# A nanobody against a pigeon pea DUF4219 protein

The site on this DUF4219 domain-containing protein from Cajanus cajan posed a mixed chemical problem. Aromatic side chains lay among acidic and basic ones on a helical face, next to an N-terminal loop with exposed backbone. A binder had to cover the greasy parts while leaving the polar groups with partners or water. All structures and binding outcomes here were computed, and none came from an experiment.

Target sequence: MAGLTNGIPLPKLTKDVNYDNWKLQMKALLGSQDNWDVVENGHEEPVTTEGYTNAQLNALKVVRAKDKATLYLLYRAVDESGFEKIANAKSSKEAWDILEKTKKGDERVKQVRLQTLRGKL

Starting nanobody: QVQLQESGGGSVQAGGSLKLSCAASGRISRVLEMGWFRQAPGQDREFVATIFWDGDTNYADSVKGRFTISRDNAKNTGYLQMNSLKPEDTAVYYCAASGFDRETGPFSDDYWGQGTQVTVSS

Predicted structure:
């Protein structure tokens, strides 16, 4: 069925979703589409393409297209708060790292609060 | 609820132009991607064009150079300018959108308009 999602379900990172589960599902999805490597390792944007061969220009075009497609998948896999944090990311790796850093910060605050409540008991 | 309303369809002779509009309304807080799909009688629905919130676009090969997709993010409205129309462009054109619902977060599925008829006669 033709559509924007083409019927492929995306895991959604919302307030109520466990980040570690979302991360595992999203990594599996991106790996199945041969897109995880650009998220995990990133790609170097050259300062200039002066002196590039046609093969090097084509390879750069392919990596840029893969990265852009992956970034669009991430935009659809997060809630609006997550989107606002990653909307200005220049790469899927940057977007992913922002989400990870944000979620690890949330978990540390949650664990500090739980220890505070336990101490009051 | 999010609602999509298409407009701008009609009849035109080959070589003519039409501009379709798709307005998103309801509980939408932001449209991420808008697209146009079309379905001729007896055929499967086919992709025509999409535009992402940052202005990036994709087109089916059959419409490249003739159709231009655009959007107005302030109005949550997408547009499809169709030039050099051919009889094979005759179809019902459907708008689709993904984005964020103000209350429930990211759309779990695409939202679709009811379609607008485009008829191109020889």
């Amino acid at each position: 069925m033709a559509g924007l999602t083409n019927g492929i379900p995306l895991p959604k990172l919302t307030k109520d979703v466990n980040y570690d589960n979302w991360k595992l599902q999203m990594k599996a999805l991106l790996g199945s589409q041969d897109n995880w490597d650009v998220v995990e390792n990133g790609h170097e944007e050259p300062v200039t393409t002066e002196g590039y061969t046609n093969a090097q220009l084509n390879a750069l075009k392919v990596v840029r297209a893969k990265d852009k497609a992956t970034l669009y998948l991430l935009y659809r896999a997060v809630d609006e708060s997550g989107f606002e944090k990653i909307a200005n990311a220049k790469s899927s790796k940057e977007a992913w790292d922002i989400l990870e850093k944000t979620k690890k910060g949330d978990e540390r605050v949650k664990q500090v609060r739980l220890q505070t409540l336990r101490g009051k008991l | 609820q999010v609602q999509l309303q298409e407009s701008g369809g009609g009849s035109v002779q080959a070589g003519g132009s039409l501009k379709l509009s798709c307005a998103a309304s309801g509980r939408i807080s932001r449209v991420l991607e808008m697209g146009w799909f079309r379905q001729a009688p007896g055929q499967d629905r086919e992709f025509v064009a999409t535009i992402f919130w940052d202005g990036d676009t994709n087109y089916a090969d059959s419409v490249k150079g003739r159709f231009t997709i655009s959007r107005d993010n302030a109005k949550n409205t997408g547009y499809l300018q169709m030039n050099s129309l051919k009889p094979e462009d005759t179809a019902v054109y459907y708008c689709a959108a993904s984005g964020f619902d103000r209350e429930t977060g990211p759309f779990s599925d695409d939202y679709w308009g009811q379609g607008t008829q485009v008829t191109v006669s020889s």

Residues are numbered sequentially along each chain, not by an antibody scheme. Each candidate was made from the current lead, initially the starting nanobody, and compared with it.

## Target F83 and the surrounding surface

The first candidate carried F100H in CDR3, where the phenyl ring had rested against target D79, E80 and F83. The predicted consequence was weakened binding. H100 stayed against F83 and hydrogen-bonded to E80 and the Y75 backbone, while binder R45 lost its hydrogen bond to the target A2 backbone. The new polar bonds apparently did not repay the loss of a larger, greasier ring.

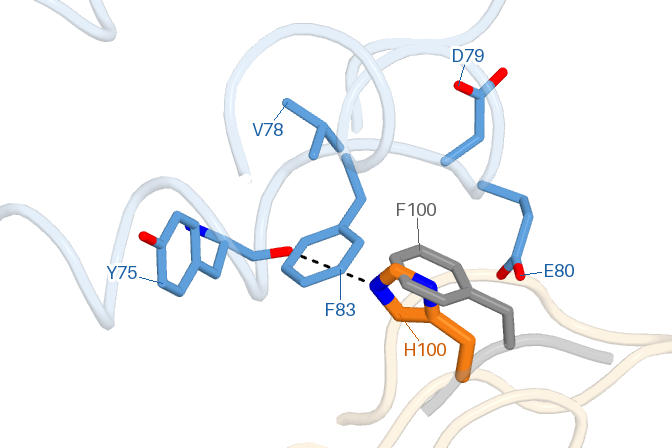
F100H beside target Y75, D79, E80 and F83, with the old side chain gray, the new one orange and target residues blue. Only one of the repeated predictions is pictured each time, with dashes for its possible hydrogen bonds; a bond that most other predictions lack is treated as absent in the text.

W53R replaced a CDR2 tryptophan that lay against target Y75, F83 and A87. Relative to the current lead, it seemed to strongly disfavor the modelled complex. No reliable pose emerged, plausibly because a flexible, charged side chain suited this hydrophobic patch poorly.

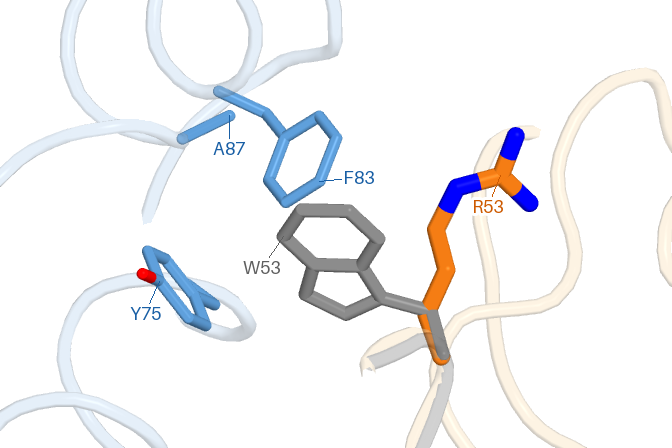
W53R laid onto the earlier design's pose, near target Y75, F83 and A87.

F100I put a branched aliphatic group in place of the ring spanning target D79, E80 and F83. Per the model, binding moved downward. I100 reached only F83, and binder W53 lost touch with F83 and A87, despite small gains elsewhere. Hydrophobicity alone seemed insufficient without the flat shape of phenylalanine.

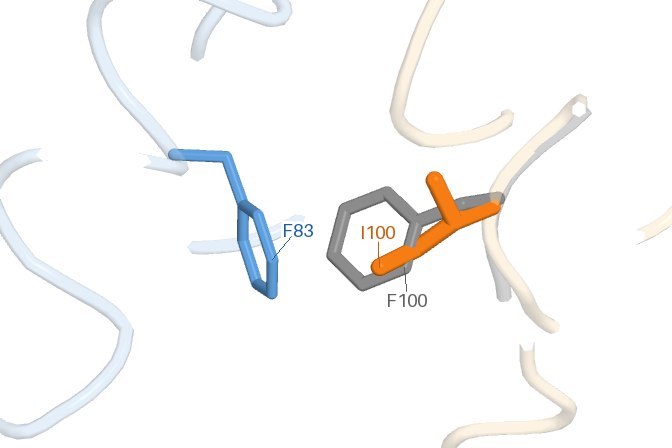
F100I near target F83, with the old binder laid onto the new pose.

G35A added a methyl group to a CDR1 glycine that only grazed target L4. This binder was expected to bind less avidly than the current lead. It could not be placed with confidence. The methyl may have crowded L4, though so faint an original contact left the cause uncertain.

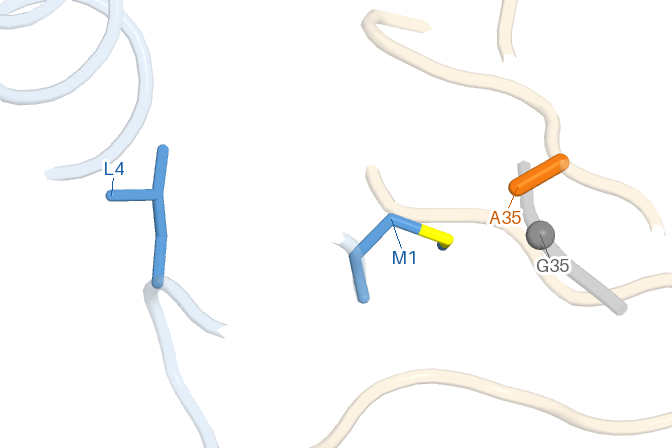
G35A with target M1 and L4.

The next candidate combined L32T in CDR1 with F52D in CDR2. The leucine had nestled against target Y75, R76 and F83, and the phenylalanine against Y72. From what the model said, the pair likely diminished binding greatly. The pose was left unresolved. Both mutations traded hydrophobic surface for polar groups, but their shares of the loss could not be separated.

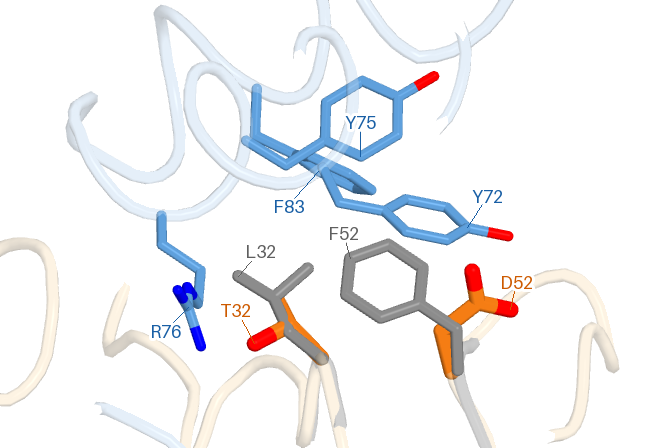
L32T and F52D laid onto the earlier design's pose, near target Y72, Y75, R76 and F83.

## The N-terminal loop and the helical face

D110Y changed a CDR3 aspartate that sat against target L4 and T5 and hydrogen-bonded to their backbone. Weaker binding was the computed consequence. Y110 touched L4 and hydrogen-bonded to R76, but the backbone bonds disappeared, along with contacts from binder F37, R45 and A96 to the same loop. The compact carboxylate had probably helped hold that loop in place.

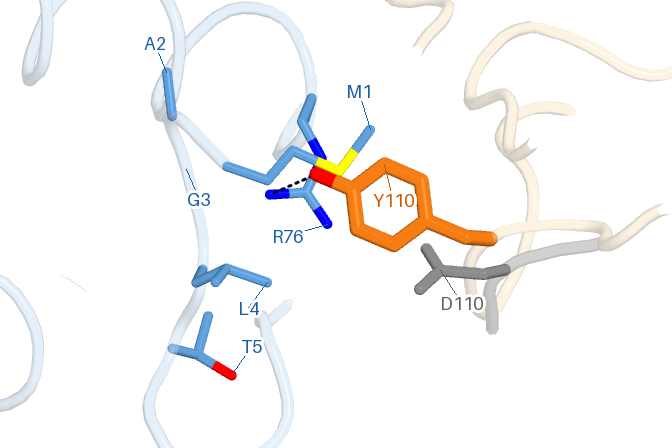
D110Y with target residues M1 through T5 and R76.

W53F shrank the aromatic group facing target Y75, F83 and A87. In the prediction, it seemed to leave complex formation about unaffected, and it was not carried forward. F53 kept Y75 and F83 but gave up A87, suggesting that a smaller ring could cover the essential surface in this setting.

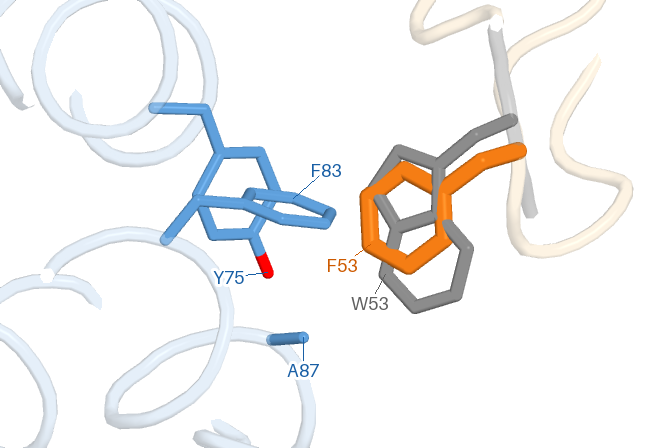
W53F with target Y75, F83 and A87.

S98A removed the hydroxyl from a CDR3 serine that brushed target L4 and R76. Modelled binding moved neither clearly up nor down, so the serine stayed. A98 still skimmed L4. Binder R45 picked up target M1 and binder F107 picked up R76, while binder L32 lost Y75. The hydroxyl appeared to contribute little.

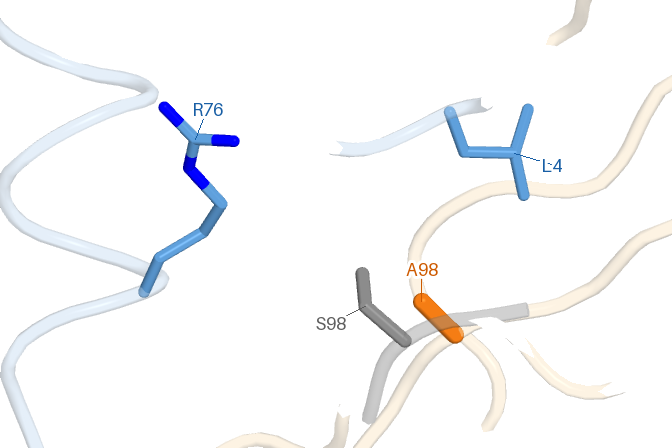
S98A with target L4 and R76.

A96M lengthened a small CDR3 side chain that directly contacted target L4. The resulting binder was predicted to bind far less avidly than the current lead. No dependable arrangement was found. As with G35A, added bulk may have taken space that L4 needed.

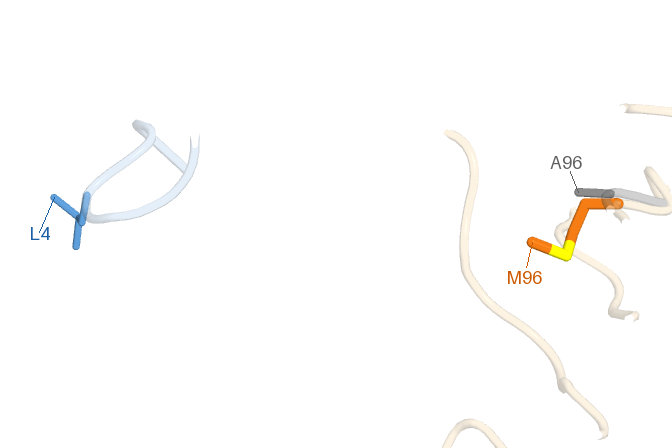
A96M with target L4.

L32D placed a carboxylate where the CDR1 leucine met target Y75, R76 and F83. According to the model, it likely cut binding sharply. The complex had no trustworthy pose. Although R76 offered an opposite charge, stripping water from an aspartate beside aromatic rings was probably too costly.

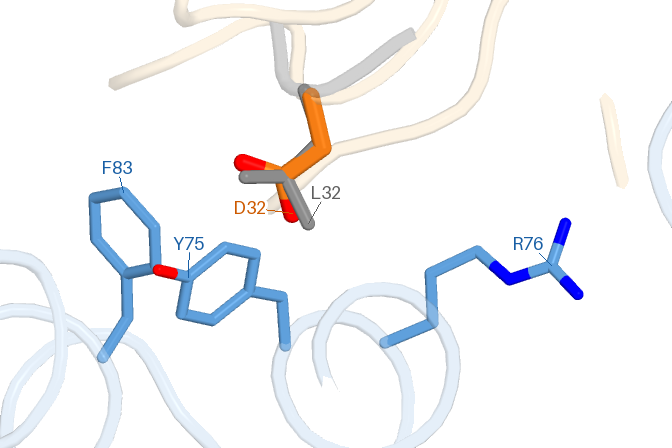
L32D laid onto the earlier design's pose, near target Y75, R76 and F83.

F100K brought a positive charge to the binder position that touched target D79, E80 and F83. The predicted consequence was greatly weakened binding. The model settled on no convincing pose. Nearby acids evidently did not make lysine a substitute for the ring, consistent with shape and nonpolar contact mattering more here.

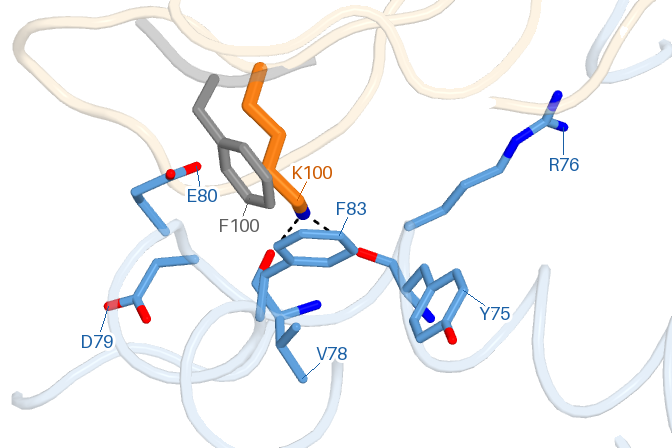
F100K with target Y75, D79, E80 and F83.

## CDR3 beside target K12 and V78

F107P altered a CDR3 residue whose only notable contact was a backbone hydrogen bond to target K12. Relative to the current lead, it seemed to favor the computed complex, and this candidate became the lead. P107 kept the bond and added contact with target R76. Proline restricts backbone rotation, so it may have both steadied the loop and fitted the surface more closely.

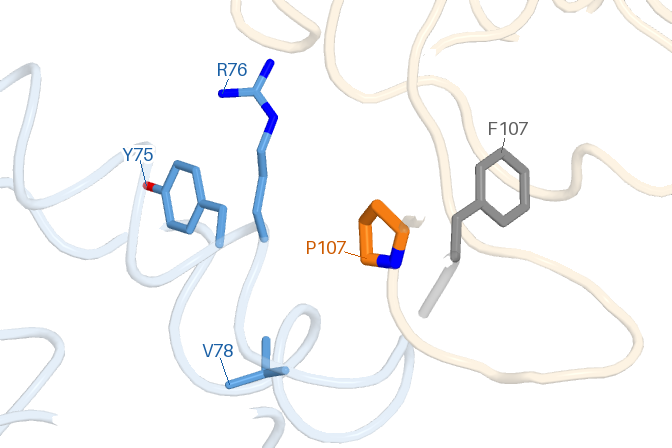
F107P with target Y75, R76 and V78.

P106L replaced the neighboring proline, which in the current lead lay against target K12, T14, V78 and D79. Per the model, binding moved upward, and the mutation was kept alongside F107P. L106 itself only lightly touched the target. However, binder G105 formed a backbone-to-backbone hydrogen bond with E80, and P107 settled against K12 and V78 while losing its hydrogen bond. The gain probably came from a resettled loop more than from the leucine's own contacts.

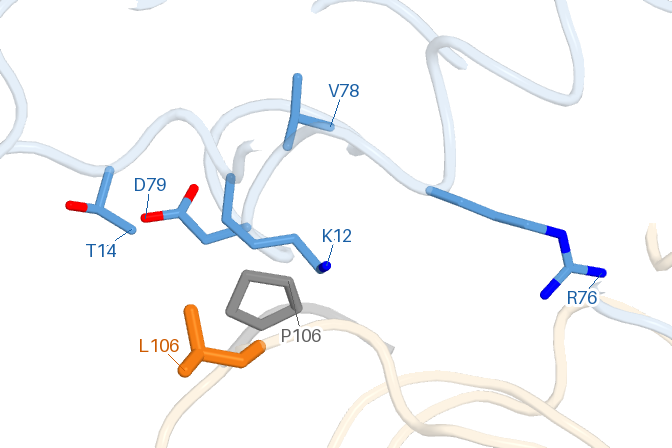
P106L with target K12, T14, V78 and D79.

F100V and P107D came together, replacing the ring against target D79, E80 and F83 and the proline against K12, R76 and V78. This binder was expected to bind much less avidly than the current lead. Its placement was unreliable. Valine may have covered too little surface and aspartate may have loosened the loop, but neither mutation was tried alone.

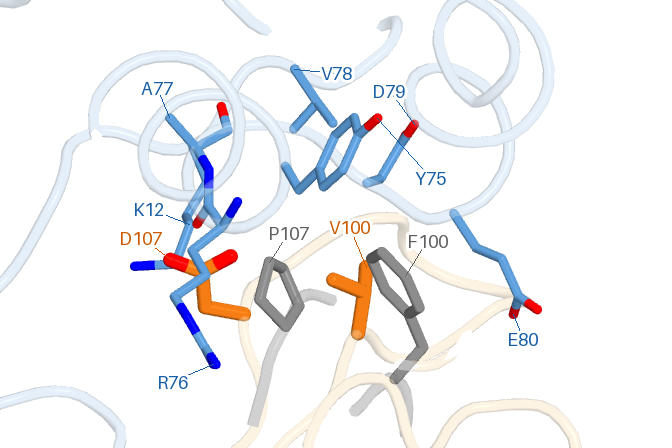
F100V and P107D laid onto the earlier design's pose, near target K12, R76, V78, D79 and E80.

## CDR2 and CDR3 along the helices

F52Y and D54Q changed CDR2, where in the current lead F52 touched target Y72 and Y75 and D54 formed a salt bridge with K68. From what the model said, the pair likely enhanced binding, and both were carried forward. Y52 retained Y72. Q54 lay against Y72 and hydrogen-bonded to K68, Y75 and the backbone of A87 and A89. Its longer amide, able to donate and accept hydrogen bonds, offered a plausible explanation, although neither mutation could be credited separately.

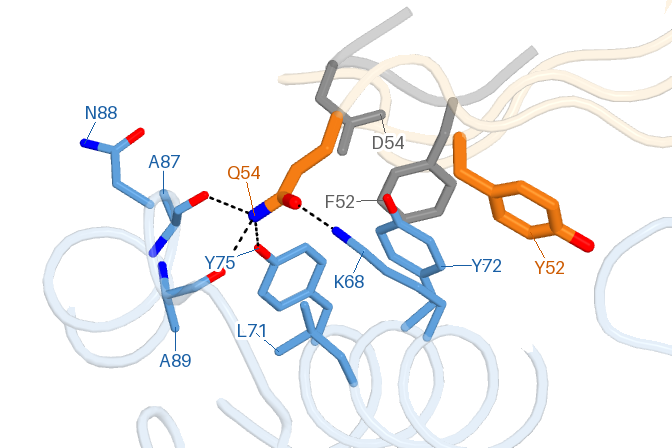
F52Y and D54Q with target K68, Y72, Y75, A87 and A89.

P107Y returned an aromatic ring to the CDR3 position that now contacted target K12, R76 and V78. The consequence, as modelled, was weakened binding. Y107 kept only R76, and binder E33 lost its salt bridge to that arginine. Together with the earlier phenylalanine, this suggested that compact, rigid proline suited the spot better than a large ring.

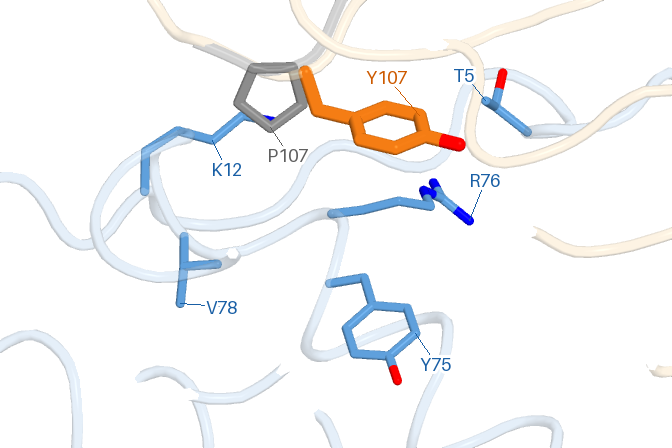
P107Y with target K12, R76 and V78.

W53F was tried again, now between binder Y52 and Q54, where the tryptophan touched target Y75 and F83. Relative to the current lead, it seemed to disfavor the predicted complex. F53 held only F83, binder Q54 lost its hydrogen bond to K68, and binder R30 lost its salt bridge to E80. A mutation tolerated earlier was thus costly here, perhaps because the altered loop needed the larger ring to reach Y75.

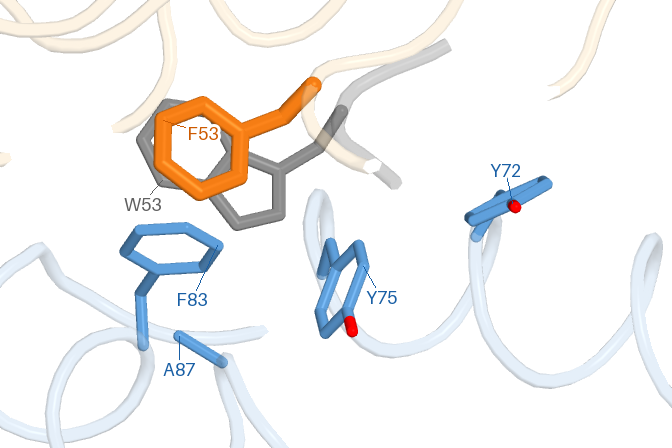
W53F with target Y72, Y75, F83 and A87.

S98G and F100W were combined in CDR3. The serine had marginal contact with target L4 and T5, and the phenylalanine lay along D79, E80 and F83. Computed binding moved steeply downward. G98 remained peripheral, while W100 kept the old contacts and added a hydrogen bond to the V78 backbone. Elsewhere, binder W53 lost Y75 and binder Q54 lost its bond to K68. Extra bulk or a more flexible backbone could have been responsible, but the contacts did not explain so large a drop.

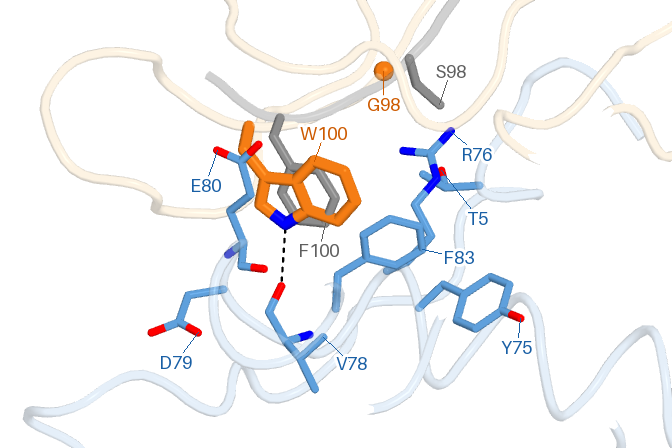
S98G and F100W with target T5, V78, D79, E80 and F83.

## What the target wants

The best design carried F52Y, D54Q, P106L and F107P. It was predicted to bind far better than the starting nanobody, with a confidently modelled interface.

Final sequence: QVQLQESGGGSVQAGGSLKLSCAASGRISRVLEMGWFRQAPGQDREFVATIYWQGDTNYADSVKGRFTISRDNAKNTGYLQMNSLKPEDTAVYYCAASGFDRETGLPSDDYWGQGTQVTVSS

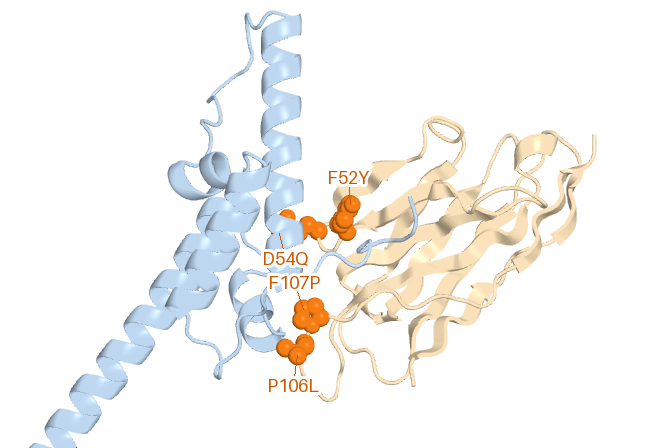
The final complex, with the target pale blue, the binder pale orange and side chains that differ from the start as orange spheres.

The predictions favored hydrophobic cover for target Y75 and F83, supplied by binder L32, W53 and F100. Phenylalanine was preferred at 100 over every replacement tried, and tryptophan was the safer ring at 53. Around that center, they favored Y52 and Q54 as a pair, with the ring against target Y72 and the amide bonded to nearby side chains and backbone. In CDR3, they favored leucine at 106 and proline at 107, with the G105 backbone meeting target E80.

Target L4 appeared to need small binder residues at 35 and 96, with binder F37 alongside and D110 bonding to the loop's backbone. Salt bridges from binder R30 to target E80 and E84, E33 to R76 and D56 to K68 completed the modelled interface, though those binder residues were never varied.

The predictions argued against charges at binder positions 32, 53 and 100, added bulk near target L4, and a large ring at binder position 107. They also cautioned against counting on a new hydrogen bond when established contacts were lost, or assuming that a mutation tolerated once would stay harmless after its neighbors changed.